# Reading an antibody interface one mutation at a time

Our target is a PTS EIIB type-3 domain-containing protein, from the family of bacterial proteins that pass phosphate along during sugar uptake.

Target sequence: MKKIYLFCSAGMSTSMLAQEMQNVADAHGLPLEVKAYSHSKIGDIVEQLHPDCILLGPQVKYLYEETNRRFKETAPVAVIDASDYGMMNGEKVLKTAIKLIKSFKK

The binder is an antibody Fv, with a heavy chain (HC) and a light chain (LC), each numbered sequentially from its first residue.

Starting binder, HC then LC: VH: EVQLVQSGAEVKEPGSSVKVSCKASGGTFRNSLISWVRQAPGQGLEWMGVIIVVSGLTNYAQKFQGRVTITADESTTTVYMELSSLRSDDTALYYCARQSISIGGSGDYYVSDDPWGQGTLVTVSS VL: AIRMTQSPSSLSASVGDRVTITCRASQSVFNLLNWYQQKPGKAPKVLIYGASKLQSGVPSRFSGSGSGTDFTLTISRLQPEDFATYYCQQLLDLPYSFGGGTKVEIK

Predicted starting complex, target first:
């Protein structure tokens, strides 16, 4: 079971995107868990739950450098494409996350 | 160019339901988010809900949760909004709108509701 | 839900006046704030997106400013065709709530 966690300031919108991604994963039988959390909880959630991929919403892209510096050794960190986030394109965001997990060296 | 054409005005009795259609033409229907917004006479705009057309996933404002259902039919490129248990304060002009996204030069993104349908007047008789 | 407070609820002004309308969000929405114009009997039309970006085809007398929680729409030289009601809308988080509107009447 791989964990893909989304962090943003827009809780309901990010939760909707995460649910769309989860639905796509389930439809393809992929053993993935997709969840959304407040950006204020990145440190706590990553340290306690150990996600395999850390996705930041575009509104909190300013957090990328620090988040990557802290966690790059344990999981890939990326900012969700703004168009994909705004359009709730769960399939495309999920494909991006899977690619990051597969190419991650650790 | 995307256009949204809505069904005609309706007069309904209290306690009944209304189903308003919003037919999309131009652009790609599957890649759309369609919102519904209403406006009571002399009042402001009130956001009701949204549908992701490709998946059918919806989100509704709390005020309408349990009474509103938004659905999509790809074969007719039409989105529907159904409001049940109607009462007189549901008398309003109902709009659909498509979400539009613009990307800025620095990777910033912006969202707007554009275009809008022409509106459907629903009158709930007393 | 993010609450949007718009003021004033109405105003009267003369042709050529500078008109200012404000919108305040209950929490930061960054720059994800749009302004719409609605004329009687018509659907709203987007004027400003991203707090300050002018929509194509909108006259340059319209401008938007602000970020975070406080936003302003300005009409620099009011014209007779600017009689309308103006709404702000936040696009940060669902539900994408609107302000209460500002009716602009031409004297």
């Amino acid at each position: 079971m791989k964990k893909i966690y989304l962090f943003c300031s827009a809780g309901m919108s990010t939760s909707m995107l995460a649910q769309e991604m989860q639905n796509v994963a389930d439809a393809h039988g992929l053993p993935l868990e997709v969840k959304a959390y407040s950006h204020s909880k990145i440190g706590d959630i990553v340290e306690q739950l150990h996600p395999d991929c850390i996705l930041l919403g575009p509104q909190v892209k300013y957090l990328y450098e620090e988040t990557n510096r802290r966690f790059k050794e344990t999981a890939p960190v990326a900012v969700i494409d703004a168009s994909d986030y705004g359009m709730m394109n769960g399939e495309k965001v999920l494909k991006t996350a899977i690619k990051l997990i597969k190419s991650f060296k650790k | 160019e995307v256009q949204l054409v809505q069904s005609g005005a309706e007069v309904k009795e209290p306690g009944s339901s209304v189903k308003v259609s919003c037919k999309a033409s131009g652009g790609t229907f599957r890649n759309s988010l369609i919102s519904w917004v209403r406006q009571a006479p002399g009042q402001g705009l009130e956001w009701m809900g949204v549908i992701i057309v490709v998946s059918g996933l919806t989100n509704y404002a709390q005020k309408f949760q349990g009474r509103v259902t938004i659905t999509a039919d790809e074969s007719t490129t039409t989105v529907y909004m159904e409001l049940s248990s109607l009462r007189s304060d549901d008398t309003a002009l109902y709009y659909c709108a498509r979400q539009s996204i613009s990307i800025g030069g620095s990777g910033d993104y912006y969202v707007s509701d554009d275009p809008w349908g022409q509106g459907t007047l629903v009158t709930v008789s007393s | 839900a993010i609450r949007m407070t718009q003021s004033p609820s109405s105003l009267s002004a003369s042709v050529g006046d500078r008109v200012t309308i404000t919108c305040r969000a209950s929490q930061s929405v960054f720059n994800l704030l749009n302004w719409y114009q609605q004329k009687p009997g018509k659907a709203p039309k987007v004027l400003i997106y991203g707090a300050s970006k002018l929509q194509s085809g909108v006259p340059s007398r319209f401008s938007g400013s602000g970020s975070g929680t406080d936003f302003t729409l300005t009409i620099s030289r009011l014209q007779p065709e600017d009689f309308a009601t103006y709404y702000c809308q936040q696009l940060l988080d669902l539900p994408y709530s609107f302000g209460g509107g500002t009716k602009v009447e031409i004297k």

Everything here, structures and verdicts on binding alike, is computed; nothing has been measured.

## The site

The antibody sits on two helical stretches of the target, one running from M12 to N23 and the other from A82 to K92, with P58 and Q59 on a loop beside them. Methionines M12, M16, M87 and M88 offer greasy surface. E20 and K92 add charge, and exposed backbone offers hydrogen bonds.

In the starting model, HC L33, V50, I52 and L57 cover the methionines and their neighbors. HC I101 and Y109 reach the second helix, while LC F30, L32 and L92 lie near Q59. LC D93 hydrogen-bonds around G11 to S13. Each mutation below goes into the parent, meaning the best design so far.

## HC D114R

D114 sits at the far end of CDR-H3 and has no steady contact with the target. The mutation swaps a negative side chain for a longer, positive one. This mutant is predicted to stabilize the complex, by a clear margin, so R114 joins the parent. Yet R114 makes no steady contact either. The contacts don't explain the gain; the reversed charge may act indirectly, but that is a guess.

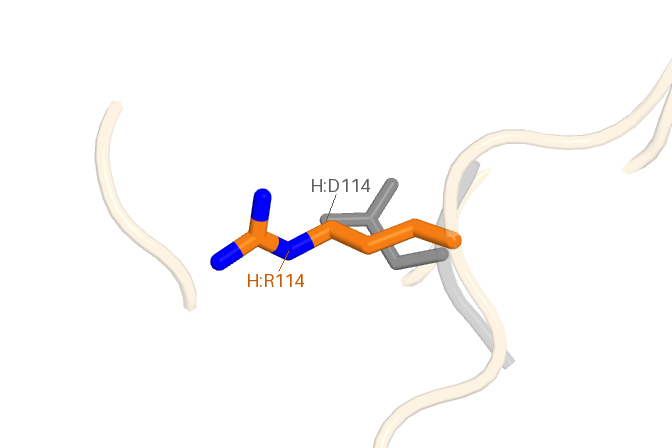
HC D114R, with the old side chain gray, the new one orange and target residues blue where drawn; here none is close enough to be drawn. Only one of the repeated predictions is pictured each time, with dashes for its possible hydrogen bonds; only those that persist from model to model count as bonds in the text.

## HC T58F

T58, in CDR-H2, only grazes the target's M16. Phenylalanine brings a large aromatic ring to the same spot. The mutation is predicted to destabilize the complex severely, and the parent keeps T58. F58 still only grazes M16, so the ring finds no real packing there. The contacts don't account for so large a loss, though the added bulk may be hard to accommodate.

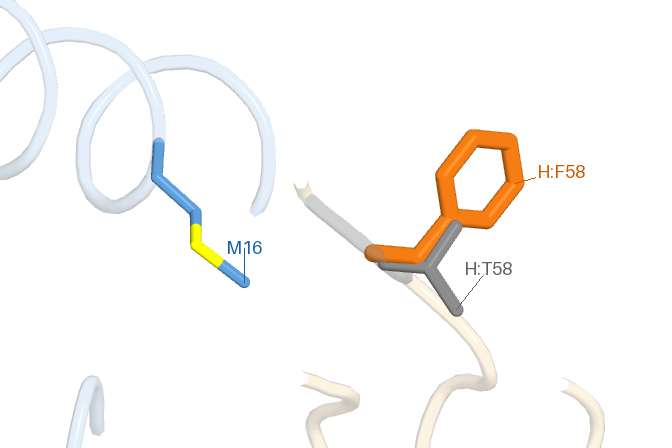
HC T58F beside target residue M16.

## HC L57Q

L57 is a greasy CDR-H2 residue lying against the target's M16, Q19 and E20. Glutamine is similar in length but polar. The complex is predicted to be strongly destabilized by this change, and L57 stays. Q57 keeps M16 but loses Q19 and E20, and LC L94 loses its packing on S13 and M16. A polar side chain is probably a poorer partner for this methionine-lined surface.

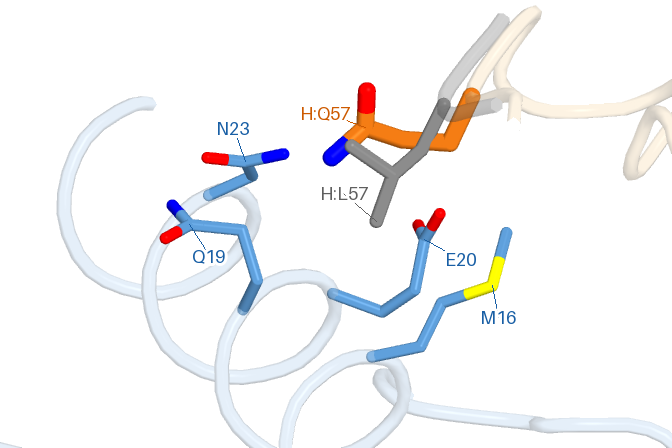
HC L57Q near target residues M16, Q19, E20 and N23.

## LC L32V

L32, in CDR-L1, packs against the target's Q59. Valine is also hydrophobic, only smaller. Small as the change looks, the mutant is predicted to destabilize the complex by a large margin, and the parent is unchanged. V32 still packs on Q59, so the contact list shows no break. Lost bulk is the likeliest reason.

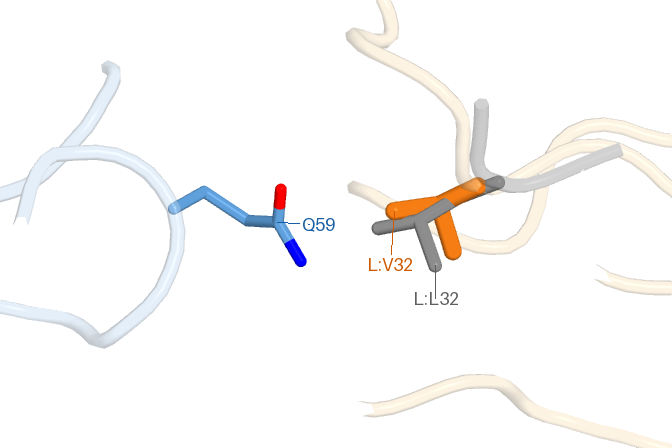
LC L32V beside target residue Q59.

## LC L32Q

The same L32, still packed on Q59, now becomes glutamine, which keeps the length but gives up the greasy character. Again the mutant is predicted to destabilize the complex, clearly but less drastically than valine did, and L32 remains. Q32 also keeps its packing on Q59. Polarity may be the cost here, as size may have been for valine.

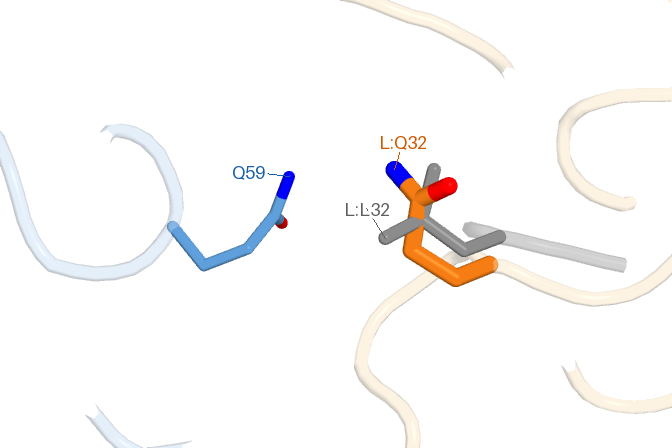
LC L32Q beside target residue Q59.

## HC I101W

I101 is a CDR-H3 residue packed on the target's G86 and M87. Tryptophan offers a much larger aromatic surface plus a polar group. The prediction is that it destabilizes the complex severely, so I101 stays. W101 packs on G86 and its side chain hydrogen-bonds that residue's backbone, but M87 is lost. Nearby, HC Y109 lets go of Y85 and G86, and HC D108 loses its salt bridge with K61. The broad, rigid ring system probably disturbs its neighbors.

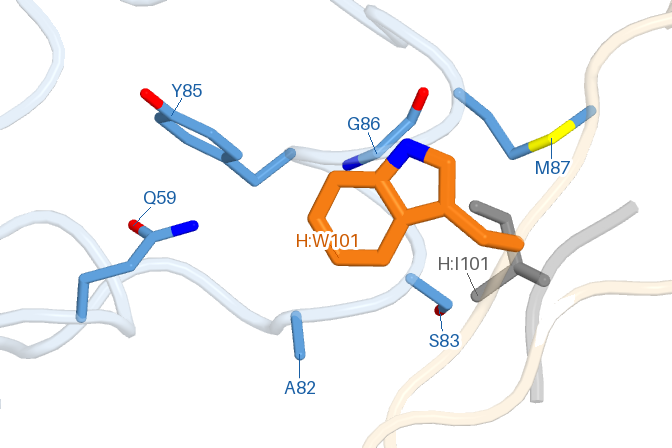
HC I101W among target residues Q59, A82, S83, Y85, G86 and M87.

## LC D93Q

D93, in CDR-L3, is a hydrogen-bonding hub: its side chain bonds to the backbone of G11, M12 and S13 and to S13 itself, and it packs on A10 and M12. Glutamine is longer and uncharged. This mutation is predicted to destabilize the complex, and by a lot; the parent keeps D93. The model doesn't place the mutant reliably, so there are no new contacts to read. The loss of negative charge likely weakens that hydrogen-bonded cluster.

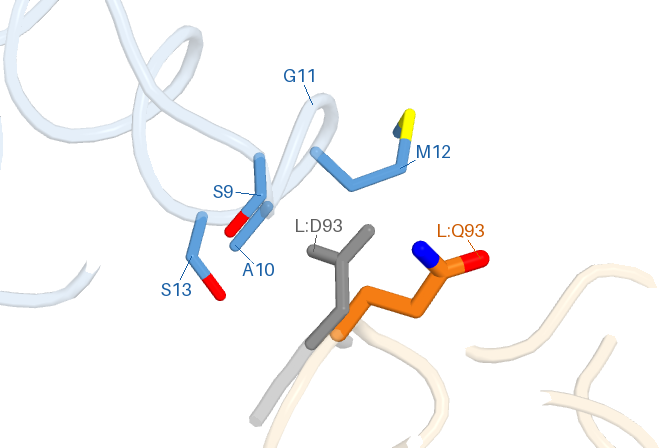
LC D93Q laid onto the earlier design's pose, near target residues S9, A10, G11, M12 and S13.

## HC I101R

Back to I101, still on G86 and M87. Arginine is long, flexible and positively charged. With it, the mutant is predicted to stabilize the complex by a large margin, and R101 joins the parent alongside R114.

The whole pose shifts. R101 packs on M87 and N89, and its side chain hydrogen-bonds the backbone of M88. HC Y109 gains M87, and LC F30 gains P58 and A82. There are losses too: HC L57 leaves M16, HC I103 leaves S83, and the D108–K61 salt bridge goes. A long side chain that can both pack and hydrogen-bond probably suits this helix end, though the shifted pose may contribute as much.

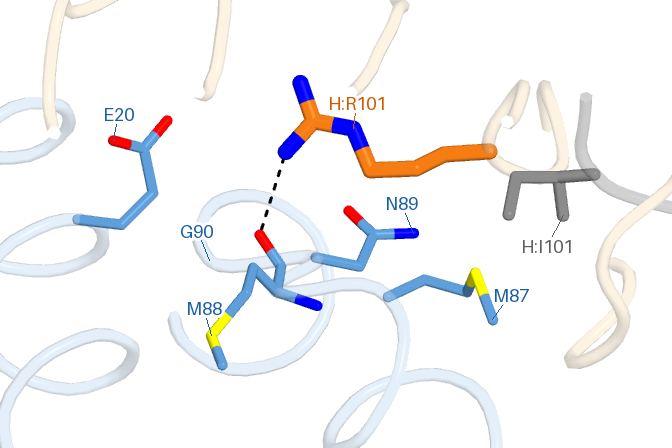
HC I101R in the new pose with the old binder laid onto it, near target residues E20, M87, M88, N89 and G90.

## HC S106T

In the new parent, the backbone of CDR-H3 residue S106 hydrogen-bonds the target's K92. Threonine adds a methyl group and keeps the hydroxyl. The mutant is predicted neither to stabilize nor to destabilize the complex noticeably, and S106 is retained. T106 makes the same backbone bond, while HC S55 picks up N23 and LC F30 picks up K61. Since the backbone does the work, a modest side-chain change plausibly matters little.

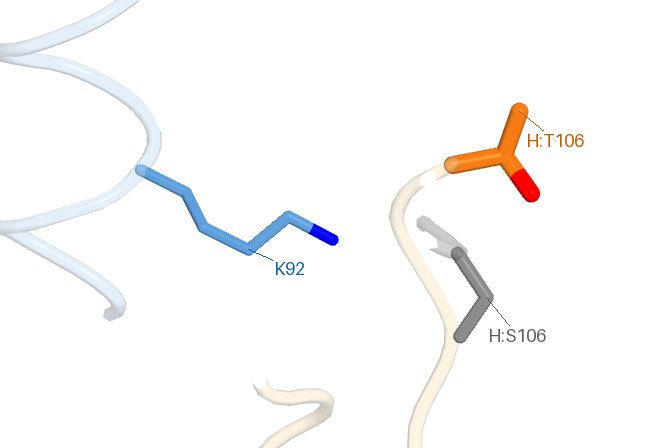
HC S106T beside target residue K92.

## LC L92N

L92, in CDR-L3, packs on the target's Q59. Asparagine is smaller and polar. A severe destabilization of the complex is predicted, and L92 stays. N92 sits loosely near S13, Q59, Y85 and G86 without settling on any of them. HC Y109 loses M87 and LC D93 loses its hydrogen bond to Q59. New hydrogen bonds do appear, from HC S102 to N89 and K92 and from the backbone of LC S28 to Q59, but they evidently don't compensate. Lost hydrophobic packing is the likely cause.

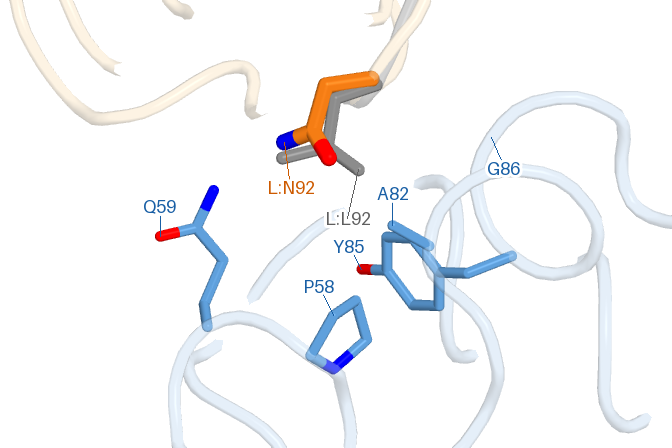
LC L92N near target residues P58, Q59, A82, Y85 and G86.

## HC I52P

I52, in CDR-H2, packs on M16, E20 and M88, touching both helical stretches of the target. Proline is smaller and more rigid. The mutant is predicted to destabilize the complex, plainly though not drastically, so I52 remains. P52 holds M16 and E20 but drops M88, and LC D93 loses its bond to Q59. The smaller side chain probably covers less of the methionine surface.

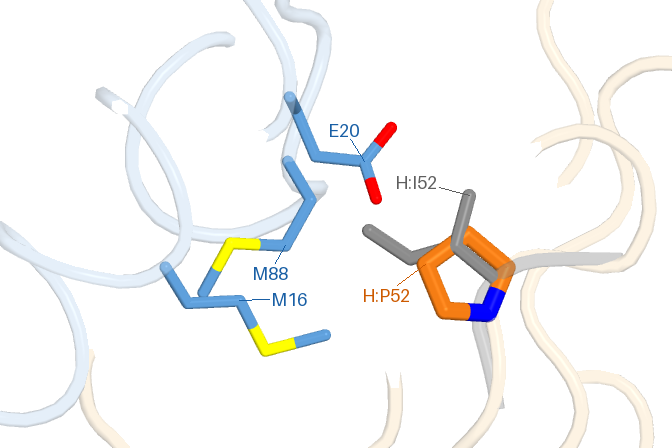
HC I52P near target residues M16, E20 and M88.

## HC D108S

D108 once held a salt bridge to K61, but in the current parent it only brushes S83. Serine is smaller and uncharged. For this mutation, no real change in the complex's stability is predicted, and D108 is kept. S108 merely brushes K92. Elsewhere, LC D93 loses its bond to Q59 and LC L94 loses M16. With so little contact before or after, position 108 probably contributes little in this pose.

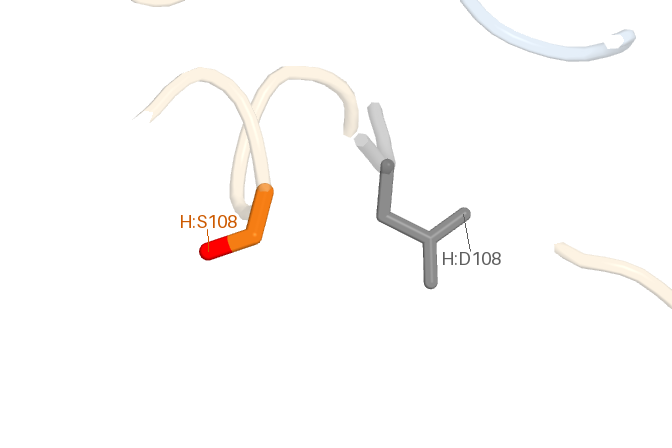
HC D108S in the new pose with the old binder laid onto it; no target residue is close enough to be drawn.

## LC L32N

Since the pose shifted, L32 packs on A82 and S83 instead of Q59. Asparagine is shorter and polar. The mutant is predicted to destabilize the complex strongly, and leucine stays once more. N32 only skims G86, the pose shifts, and LC L91 comes off M87. Together with valine and glutamine, this suggests that the position wants both leucine's size and its greasiness.

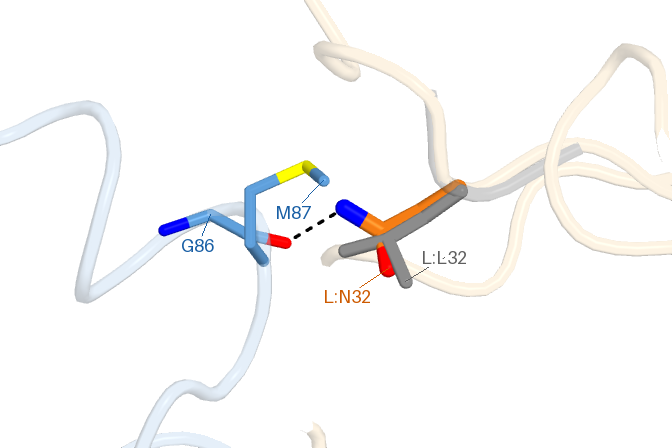
LC L32N in the new pose with the old binder laid onto it, near target residues G86 and M87.

## HC N59S

N59, in CDR-H2, packs on the target's M16. Serine is smaller but also polar and uncharged. The complex is predicted to be about as stable as before, and N59 is retained. S59 still packs on M16, and HC L57 regains that methionine. The kept contact probably explains the tolerance.

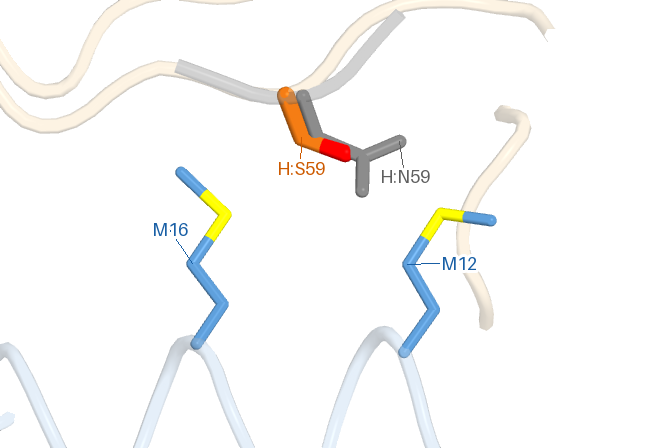
HC N59S near target residues M12 and M16.

## LC F30M

F30, in CDR-L1, packs on P58 and A82. Methionine gives up the aromatic ring but stays large and hydrophobic. Predicted stability of the complex is essentially unchanged, and F30 stays. M30 keeps A82 and loses P58, while the backbone of HC S102 gains a hydrogen bond to N89. Greasy bulk, rather than aromaticity, seems to be what counts here.

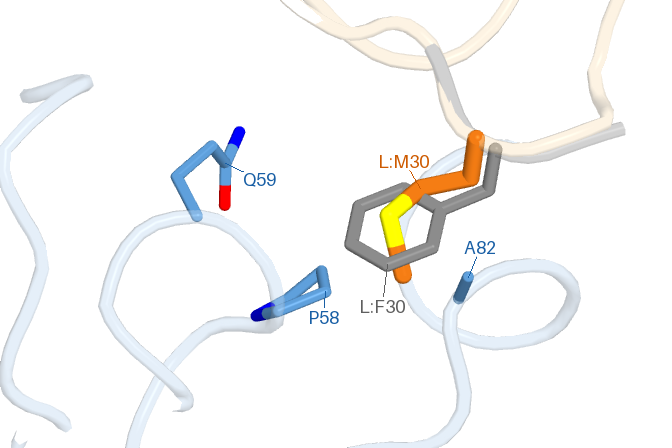
LC F30M near target residues P58, Q59 and A82.

## LC L92W

L92, still packed on Q59, now becomes tryptophan, larger and aromatic. It is predicted to destabilize the complex severely, and the parent keeps L92. On paper W92 looks generous: it packs on P58, Q59, A82 and Y85, and HC R101 gains a salt bridge with E20. But LC L32 loses A82 and D93 loses its bond to Q59. The contacts don't fully explain the result; crowding by the larger side chain is a plausible reason.

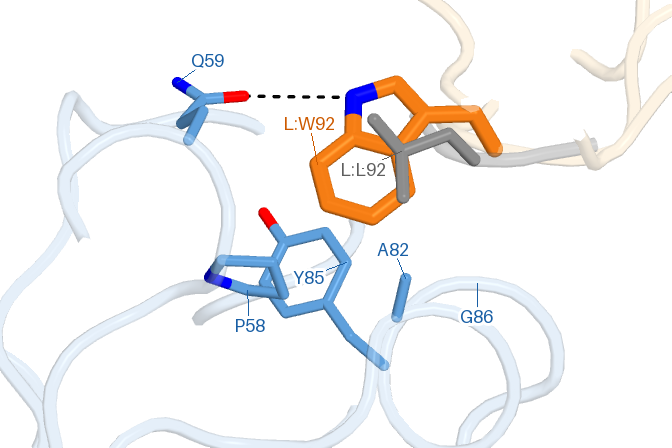
LC L92W near target residues P58, Q59, A82, Y85 and G86.

## The design we end with

The best design carries two mutations, HC D114R and HC I101R, and is predicted to be far more stable in complex than the starting one.

Final binder, HC then LC: VH: EVQLVQSGAEVKEPGSSVKVSCKASGGTFRNSLISWVRQAPGQGLEWMGVIIVVSGLTNYAQKFQGRVTITADESTTTVYMELSSLRSDDTALYYCARQSRSIGGSGDYYVSDRPWGQGTLVTVSS VL: AIRMTQSPSSLSASVGDRVTITCRASQSVFNLLNWYQQKPGKAPKVLIYGASKLQSGVPSRFSGSGSGTDFTLTISRLQPEDFATYYCQQLLDLPYSFGGGTKVEIK

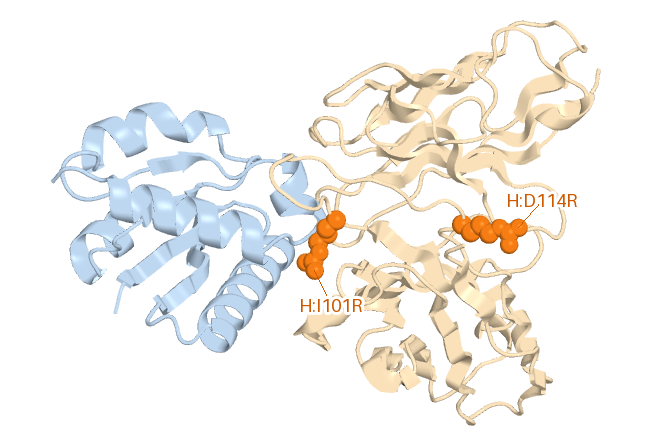
The whole final complex, target pale blue and binder pale orange, with the side chains that differ from the start as orange spheres.

## What this target wants from a binder

The predictions favor a greasy frame with a few well-placed polar contacts. On the heavy chain, I52 and L57 cover the first helix around M16 and E20, and the smaller or more polar replacements tried there are predicted to cost stability. Position 59 tolerates a small polar residue against M16. At position 58, avoid a bulky aromatic.

At HC 101, facing M87 to N89, the predictions favor long, flexible arginine over isoleucine, and disfavor tryptophan. Arginine also helps at HC 114, for reasons the contacts leave open.

On the light chain, keep leucine at 32 and 92. Position 32 fails with smaller or polar residues, and 92 fails with both small, polar asparagine and bulky tryptophan. Position 30 accepts either large hydrophobic residue tried. Keep aspartate at 93, remembering that its one replacement was tested before the pose shifted.

Finally, don't judge a mutation by its new contacts alone. Tryptophan at LC 92 gains plenty and is still predicted to fare badly, so check what the neighbors lose.